The site on this bacterial HicB family antitoxin, part of a type II toxin-antitoxin system, poses a mixed chemical problem. Leucines and isoleucines on its strands and helices offer a greasy surface, but acidic and basic side chains lie among them, so a binder has to cover hydrocarbon while accommodating charges of both signs. Our binder is a nanobody of 118 residues. All structures and binding outcomes here come from computation, and none from experiment.

Target sequence: METLLQVDIEELENGEYLVTSHDLADLIAQGRTVAEALEIAADLARKLYESYKDRELPVPPIFTQSKPLKKASIPVNIP

Starting nanobody: EVQLVESGGGLVQPGGSLRLSCAASDYISSIFAIGWYRQAPGKGREFVAAILNVGKTNYADSVKGRFTISRDNSKNTVYLQMNSLRAEDTAVYYCAAQENYDTLPGYWGQGTQVTVSS

Predicted structure:
């Protein structure tokens, strides 16, 4: 099942991008570009899901919800 | 490897304040993020707050406005100032280090008990 996390993206003074999520408060990721930061955030979100399952903890509600996606923006790195 | 030691837990009345400390064995400025988590009886461990090496902070909604995370690099210590405490804040509080931006926290302290009761 695919789920959609809402994330907050902040450009740091060092030019990197911090990603956090209201839907998953323990998700903290960073990358050199928005694209990298989102990729890392998605990877960490999957790891968090597996951690909750492995410890037999309640899975956060965002992981059991599915929302349709009609429009999106993708980050593109232009050399 | 990072070793973390929490202190400052105790018994406090509702509406009271408490400050937790997390002493680290490594320079906290070189660790991507240090955070506080808590586990109440019968519940899973939940995120409370984190402070990043660049100084940014992040809070769970349930504590925003009441708790403040801070650090003192000269003492290698991260603090959690907890104000306006409520019974639902009762938990064991753990300090954790997320040593890299692309991993989950890998190092955990032993925990310190906070009890909010009249």
């Amino acid at each position: 099942m695919e789920t959609l996390l809402q994330v907050d993206i902040e450009e740091l003074e060092n030019g990197e991008y911090l990603v956090t999520s209201h839907d998953l408060a323990d998700l903290i990721a960073q990358g050199r570009t928005v694209a990298e930061a989102l990729e890392i955030a998605a990877d960490l979100a999957r790891k968090l899901y597996e951690s909750y399952k492995d410890r037999e903890l309640p899975v956060p509600p965002i992981f059991t919800q599915s929302k349709p996606l009609k429009k999106a923006s993708i980050p593109v790195n232009i050399p | 490897e990072v070793q973390l030691v929490e202190s400052g837990g105790g018994l406090v009345q509702p509406g009271g304040s408490l400050r937790l400390s997390c002493a680290a064995s490594d320079y906290i400025s070189s660790i991507f993020a240090i955070g506080w988590y808590r586990q109440a009886p019968g519940k899973g461990r939940e995120f409370v707050a984190a402070i990043l090496n660049v100084g940014k902070t992040n809070y769970a909604d349930s504590v925003k406005g009441r708790f403040t995370i801070s650090r003192d690099n000269s003492k290698n210590t991260v603090y959690l100032q907890m104000n306006s405490l409520r019974a639902e804040d009762t938990a064991v509080y753990y300090c954790a280090a997320q040593e890299n931006y692309d991993t989950l926290p890998g190092y955990w302290g032993q925990g310190t008990q906070v009890t909010v009761s009249s």

Numbering runs sequentially along each chain, without an antibody scheme. In the starting model, CDR2 lies on the target's strands: binder L52 meets target L18 and I28, V54 meets target L12, and K56 lies across target L12 and L18 while forming a salt bridge with E10. From CDR1, F32 rests on target I28 and Q30. Framework F47 covers target A25, D26 and I28, and framework R45 sits near the similarly charged target R55. In CDR3, Q98 hydrogen bonds to the backbone of target I28, Y101 touches target Q30 and I40, D102 leans on target I40, and L104 lies against target K47 and L48. Each mutant is compared with the parent sequence, meaning the best design so far.

## Mutant 1: A50L/K56Y/N58T

With A50L/K56Y/N58T on the binder, predicted binding is down against the parent sequence. Binder A50 and N58 only graze the surface around target I28, whereas replacing K56 removes the charge paired with target E10. That is a plausible cost, but the mutant has no reliable pose from which to assign blame.

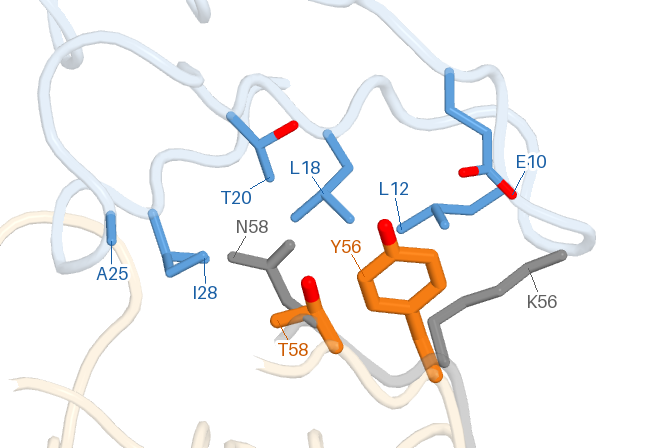
K56Y and N58T beside target E10, L12, L18, T20 and I28, with old side chains gray, new ones orange and target residues blue. Throughout, dashed lines are the polar contacts of just the one model drawn; the text follows the consensus of the predictions, so the two can differ.

## Mutant 2: A50Y/L52Y/D102G

For A50Y/L52Y/D102G, the predicted outcome is a loss of affinity. The complex cannot be placed with confidence, so we reason from the parent. Binder positions 50 and 52 both face target I28, where a pair of tyrosines may be crowded, and glycine removes the side chain that leans on target I40.

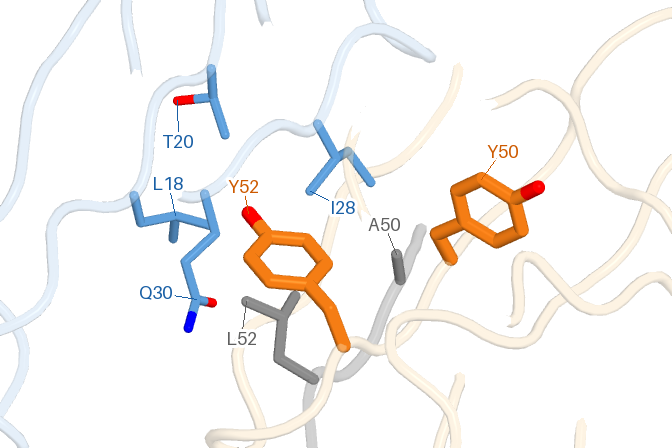
L52Y and A50Y with target L18, T20, I28 and Q30.

## Mutant 3: A50W/K56Y

With A50W/K56Y in place, the target is predicted to be engaged about as well as by the parent sequence, which we keep. Binder W50 reaches target T20 and I28 and hydrogen bonds to the A25 backbone. Binder Y56 preserves the lysine's packing but exchanges its salt bridge to target E10 for a hydrogen bond, while V54 leaves target L12. Gains and losses may cancel, and bulk at position 50 can evidently fit.

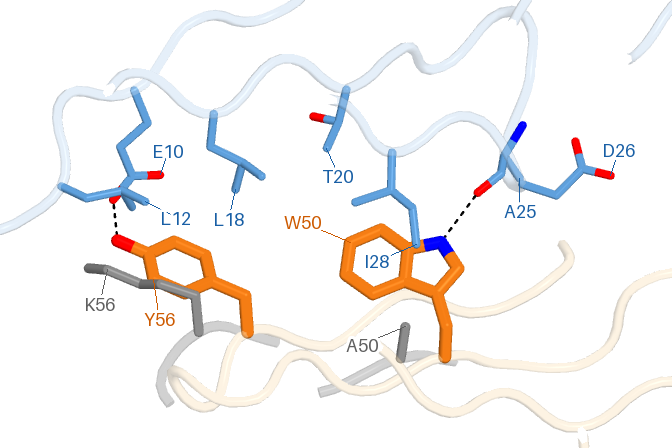
K56Y and A50W with target E10, L12, L18, T20, A25 and I28.

## Mutant 4: L52M/K56H/N58M

The predicted affinity conferred by L52M/K56H/N58M roughly equals that of the parent sequence, so nothing is carried forward. Binder M52 covers target L18 and I28 as leucine does, and M58 turns a glancing touch into packing against target T20 and I28. Perhaps offsetting this, H56 offers target E10 a hydrogen bond in place of the salt bridge, and binder D102 slips off target I40.

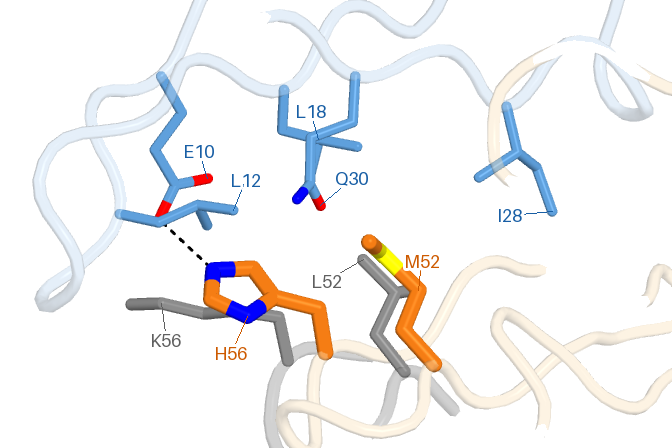
K56H and L52M beside target E10, L12, L18 and I28.

## Mutant 5: D102E/L104Y

Compared with the parent sequence, the binder carrying D102E/L104Y shows a computed loss of affinity. The mutations lengthen the acid beside target I40 and replace the leucine against target K47 and L48 with a broad phenol. Either could fit the helix poorly, but no dependable pose emerges to show it.

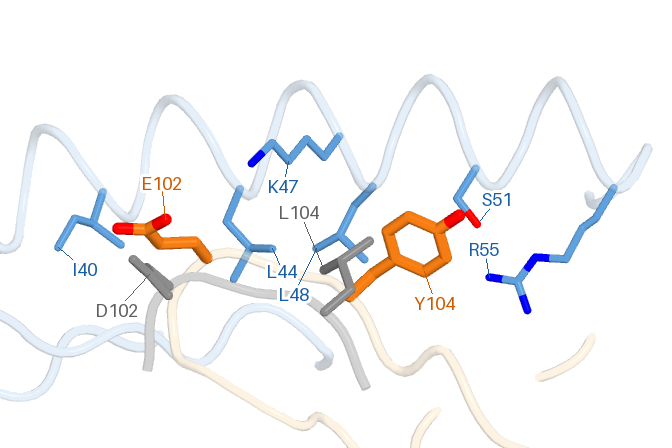
L104Y and D102E with target I40, L44, K47 and L48.

## Mutant 6: V54I/Q98R/Y101K

V54I/Q98R/Y101K is predicted to favor binding, and this mutant becomes the parent sequence. Binder I54 still meets target L12, and R98 retains the hydrogen bond to the target I28 backbone. Binder K101 keeps target I40, gives up Q30 and approaches the positive R32. Elsewhere, binder D102 gains a backbone hydrogen bond to target K47, while binder F32, L52 and K56 lose packing against target I28, L18 and E10, respectively. These mixed changes do not readily explain the gain.

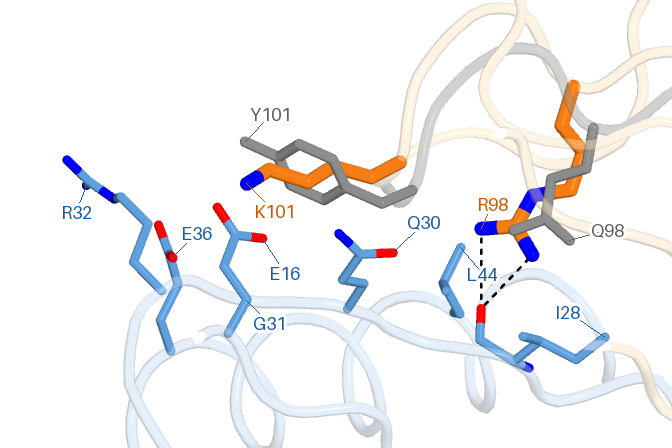
Y101K and Q98R among target I28, Q30, R32 and E36.

## Mutant 7: F32L/L52N/D102S

F32L/L52N/D102S sends predicted binding far below that of the parent sequence, and leaves no trustworthy pose. In the parent, binder F32 rests on target Q30, L52 on target I28, and D102 has its backbone bond to target K47. Losing the aromatic ring and putting a polar amide beside an isoleucine could both weaken the nonpolar contact.

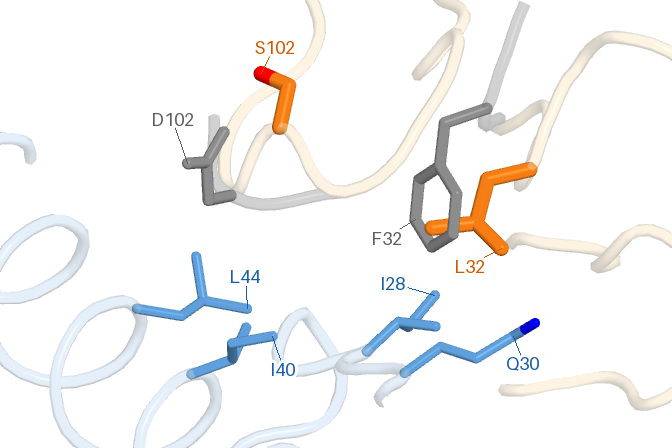
D102S and F32L with target I28, Q30, I40 and L44.

## Mutant 8: N58H/D102L

The prediction for N58H/D102L is a gain of affinity, and both mutations join the parent sequence. Binder N58, which by now hydrogen bonds to the target A25 backbone and touches I28, gives way to a ring lying against target T20 and I28. Binder L102 keeps the backbone bond to target K47 and adds packing on I40, a more natural partner for leucine than for a carboxylate. Framework D61 also gains a hydrogen bond to target H22. Better packing probably helps, though the credit cannot be divided.

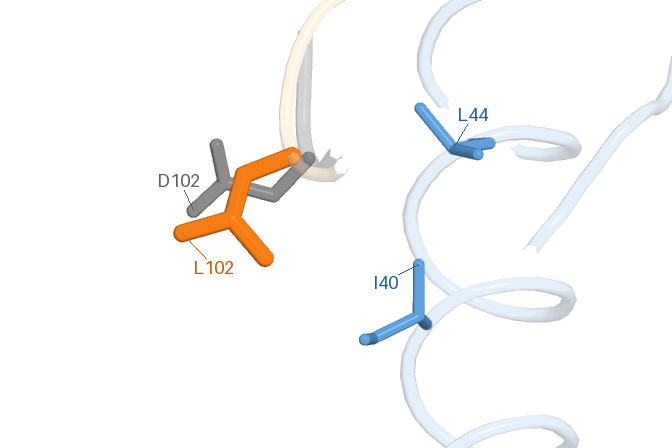
D102L beside target I40 and L44.

## Mutant 9: H58K/L104F

With H58K/L104F, the target is expected to be engaged far worse than by the parent sequence. Binder K58 still lies on target T20 and I28, but F104 leaves target K47 for D26 and L44, keeping L48. Binder K56 loses target L12, and D61 loses its bond to target H22. Such scattered losses suggest that the new side chains shift how the nanobody sits.

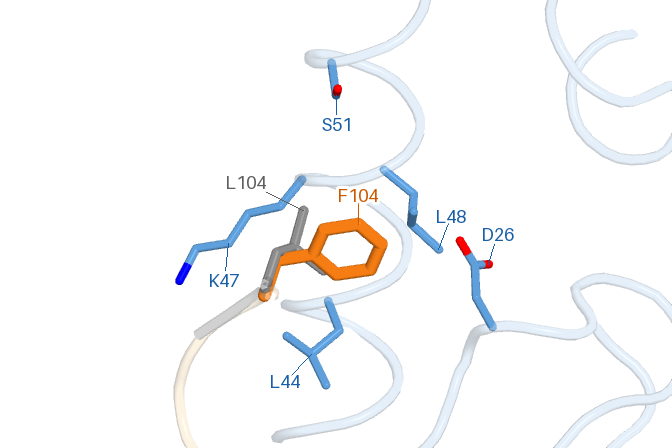
L104F with target D26, L44, K47 and L48.

## Mutant 10: I54V/R98L/L102P

The computed affinity of I54V/R98L/L102P trails that of the parent sequence by a wide margin, and its pose is uncertain. Valine has already served against target L12, so suspicion falls on CDR3. A leucine side chain cannot hydrogen bond to the target I28 backbone, and proline constrains the loop where it meets target I40 and K47.

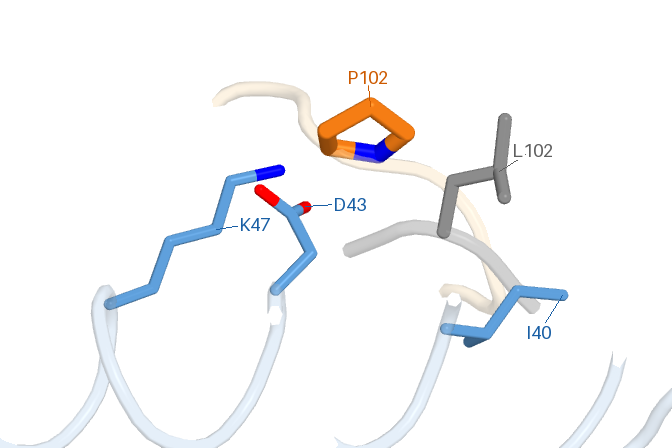
L102P, laid onto the earlier design's pose, with target I40, D43 and K47.

## Mutant 11: H58N/K101Y

Relative to the parent sequence, the binder carrying H58N/K101Y shows a large predicted loss of affinity. Both mutations restore starting residues. Binder N58 bonds to the target A25 backbone but forfeits packing on T20 and I28, and framework F47 also loses target I28. In the current parent, K101 forms a salt bridge with target E36, which Y101 cannot replace by packing on target Q30 and I40. That bridge may outweigh the repulsion from target R32.

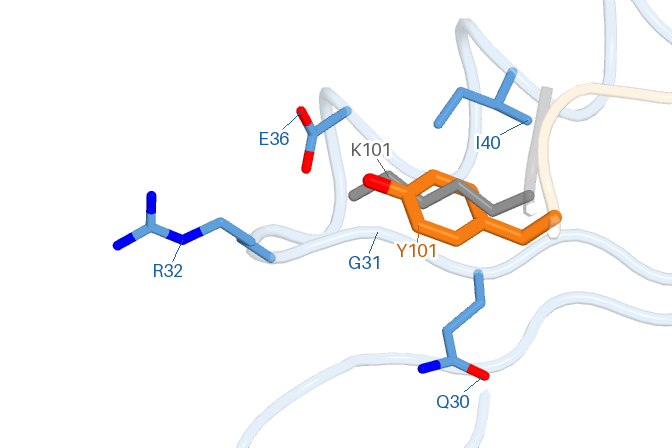
K101Y among target Q30, R32, E36 and I40.

## Mutant 12: L52I/K56Y/L104M

L52I/K56Y/L104M disfavors binding in the model. Binder position 52 only brushes the strands, before and after. Y56 again reduces the salt bridge with target E10 to a hydrogen bond, and M104 trades target K47 for L44 while holding L48. New contacts from binder Y37 to target D26 and from binder H58 to the target A25 backbone apparently fail to compensate.

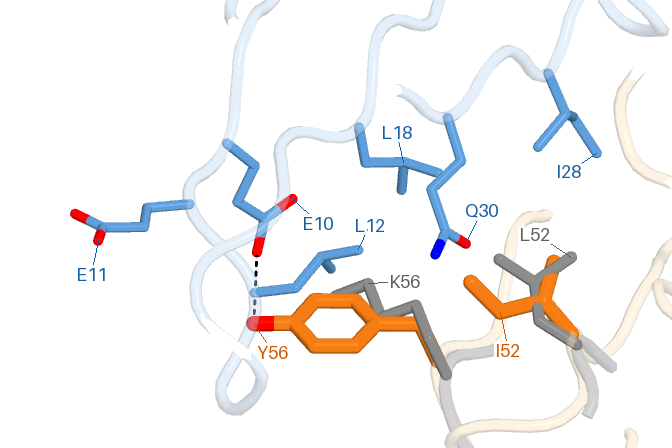
K56Y and L52I with target E10, L12, L18, I28 and Q30.

## Mutant 13: R98D/L102F

With R98D/L102F on the binder, predicted binding is sharply down against the parent sequence. No convincing pose is found. Aspartate reverses the charge and is probably too short to reach the target I28 backbone as arginine does, while phenylalanine may be too bulky beside target I40.

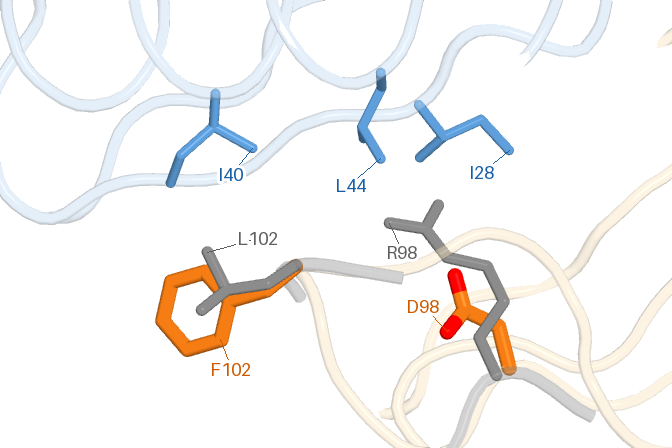
L102F and R98D beside target I28, I40 and L44.

## Mutant 14: L102A/L104A

For L102A/L104A, the predicted outcome is a large loss of affinity. The leucines cover target I40, K47 and L48, whereas the alanines scarcely reach the helix, and the backbone bond to K47 disappears. Binder K101 also abandons target E36 and I40 to pair with E16. Despite new packing around target D26 and I28, the loop seems to need its leucines to stay seated.

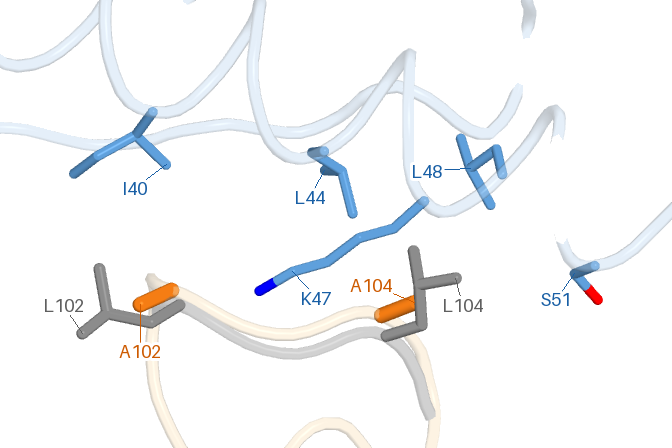
L102A and L104A with target I40, L44, K47 and L48.

## Mutant 15: H58L/K101Y

With H58L/K101Y in place, modelled engagement is worse than for the parent sequence. Binder L58 covers target L18, T20 and I28, but K56 loses target L12, and Y101 again gives up the bridge to target E36. The drop is smaller than with H58N/K101Y, which differs only at position 58, suggesting that packing there is worth more than asparagine's hydrogen bond.

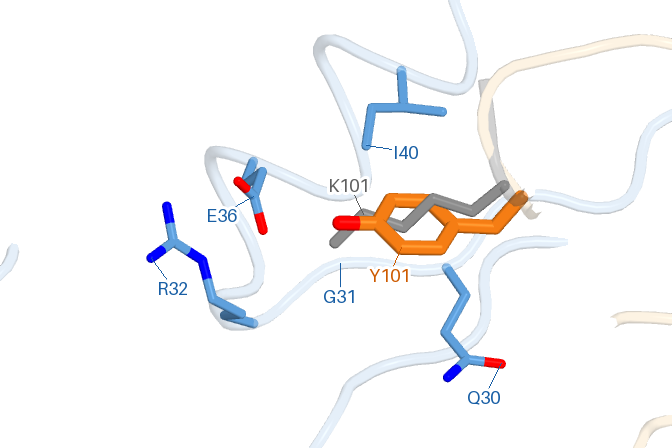
K101Y beside target Q30, G31, R32, E36 and I40.

## Mutant 16: R98K/L104K

The affinity expected from R98K/L104K falls far short of that of the parent sequence. Without a reliable pose, we have only chemistry to go on. Lysine at 98 keeps the charge but lacks arginine's reach toward the target I28 backbone, and lysine at 104 would bring a positive charge against target K47 and the nonpolar L48.

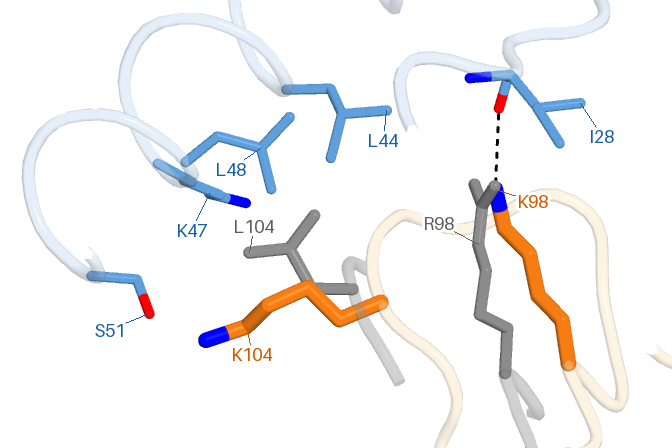
L104K and R98K with target I28, L44, K47 and L48.

## Mutant 17: F32P/L102A

Against the parent sequence, the binder carrying F32P/L102A shows a large computed loss of affinity. Binder P32 loses target Q30 and finds no lasting partner. A102 still touches target I40 but lacks the backbone bond to K47, and binder K101 again leaves target E36 and I40. Added contacts with target L18, A25 and I28 seem a poor exchange for the helix.

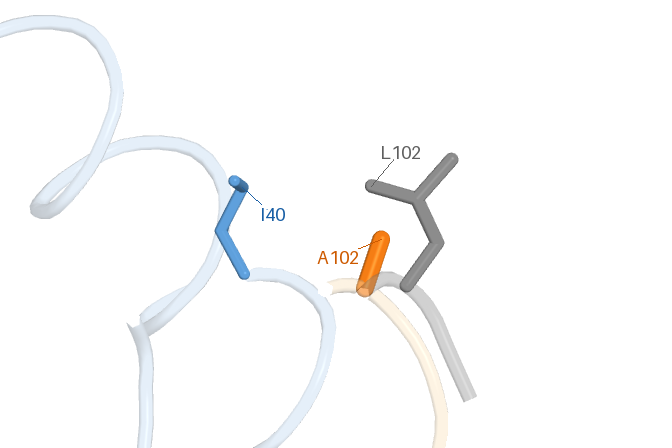
L102A beside target I40.

## Mutant 18: K101L/L102A

K101L/L102A within CDR3 is predicted to strongly disfavor binding. Binder L101 settles on target Q30, away from E36 and I40, and A102 merely skims the helix, without the bond to target K47. Contacts again appear elsewhere, at target L18 and D26, but the loosened hold on the helix probably dominates.

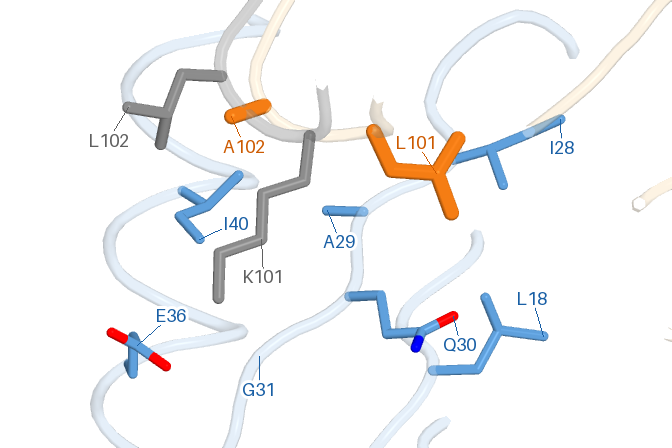
K101L and L102A with target I28, Q30, E36 and I40.

## Mutant 19: I54K/L102A/T103D

I54K/L102A/T103D takes predicted binding down from the parent sequence. Binder K54 leaves target L12 and only grazes N14. A102 loses target I40 but keeps the backbone bond to K47, and D103, replacing a threonine that hardly reaches target L44, forms a salt bridge with target K47. Holding that lysine may explain why this mutant suffers less than the others containing L102A.

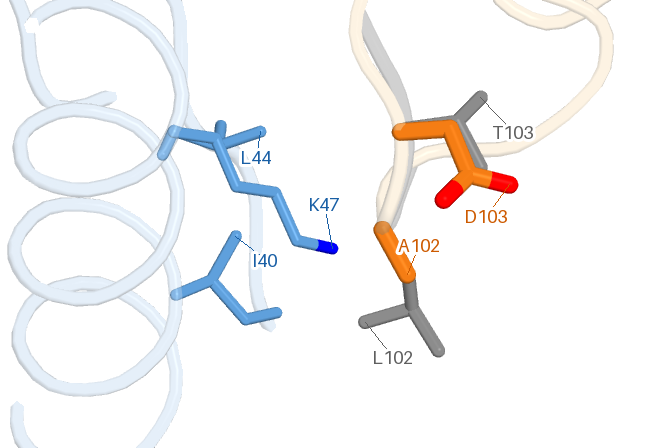
L102A and T103D with target I40, L44 and K47.

## What the target wants

The best design is mutant 8, carrying V54I/N58H/Q98R/Y101K/D102L relative to the start. It is predicted to bind far better than the starting nanobody, with moderate confidence in the modelled interface.

Final sequence: EVQLVESGGGLVQPGGSLRLSCAASDYISSIFAIGWYRQAPGKGREFVAAILNIGKTHYADSVKGRFTISRDNSKNTVYLQMNSLRAEDTAVYYCAARENKLTLPGYWGQGTQVTVSS

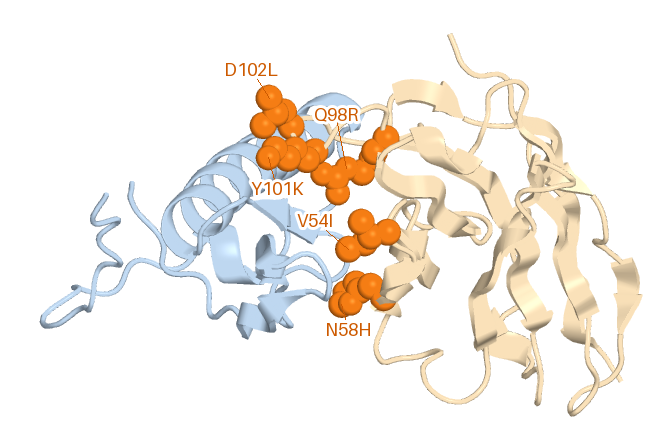
The whole final complex, target pale blue and binder pale orange, with side chains that differ from the start as orange spheres.

Because mutations come in groups, preferences at single positions remain inferences. On the helix, the predictions favor medium aliphatic side chains: binder L102 on target I40, with a backbone bond to K47, and binder L104 against target K47 and L48. They also favor lysine at 101 to pair with target E36, even with R32 nearby, and a long hydrogen bond donor at 98 for the target I28 backbone.

Across the strands and adjoining loop, they favor a side chain at 58 that packs on target T20 and I28, a branched hydrophobe at 54 for target L12, and lysine at 56 for target E10, although tyrosine and histidine there appear in neutral mutants. Binder F32 on target Q30, F47 over target A25, D26 and I28, and D61 at target H22 complete the interface.

The predictions argue against combinations that shrink either CDR3 leucine or make it aromatic, put charge at 104 or proline at 32 or 102, shorten R98, or remove the charge at 101. Extra contacts on the strands do not restore predicted affinity in any mutant that loosens its hold on the helix.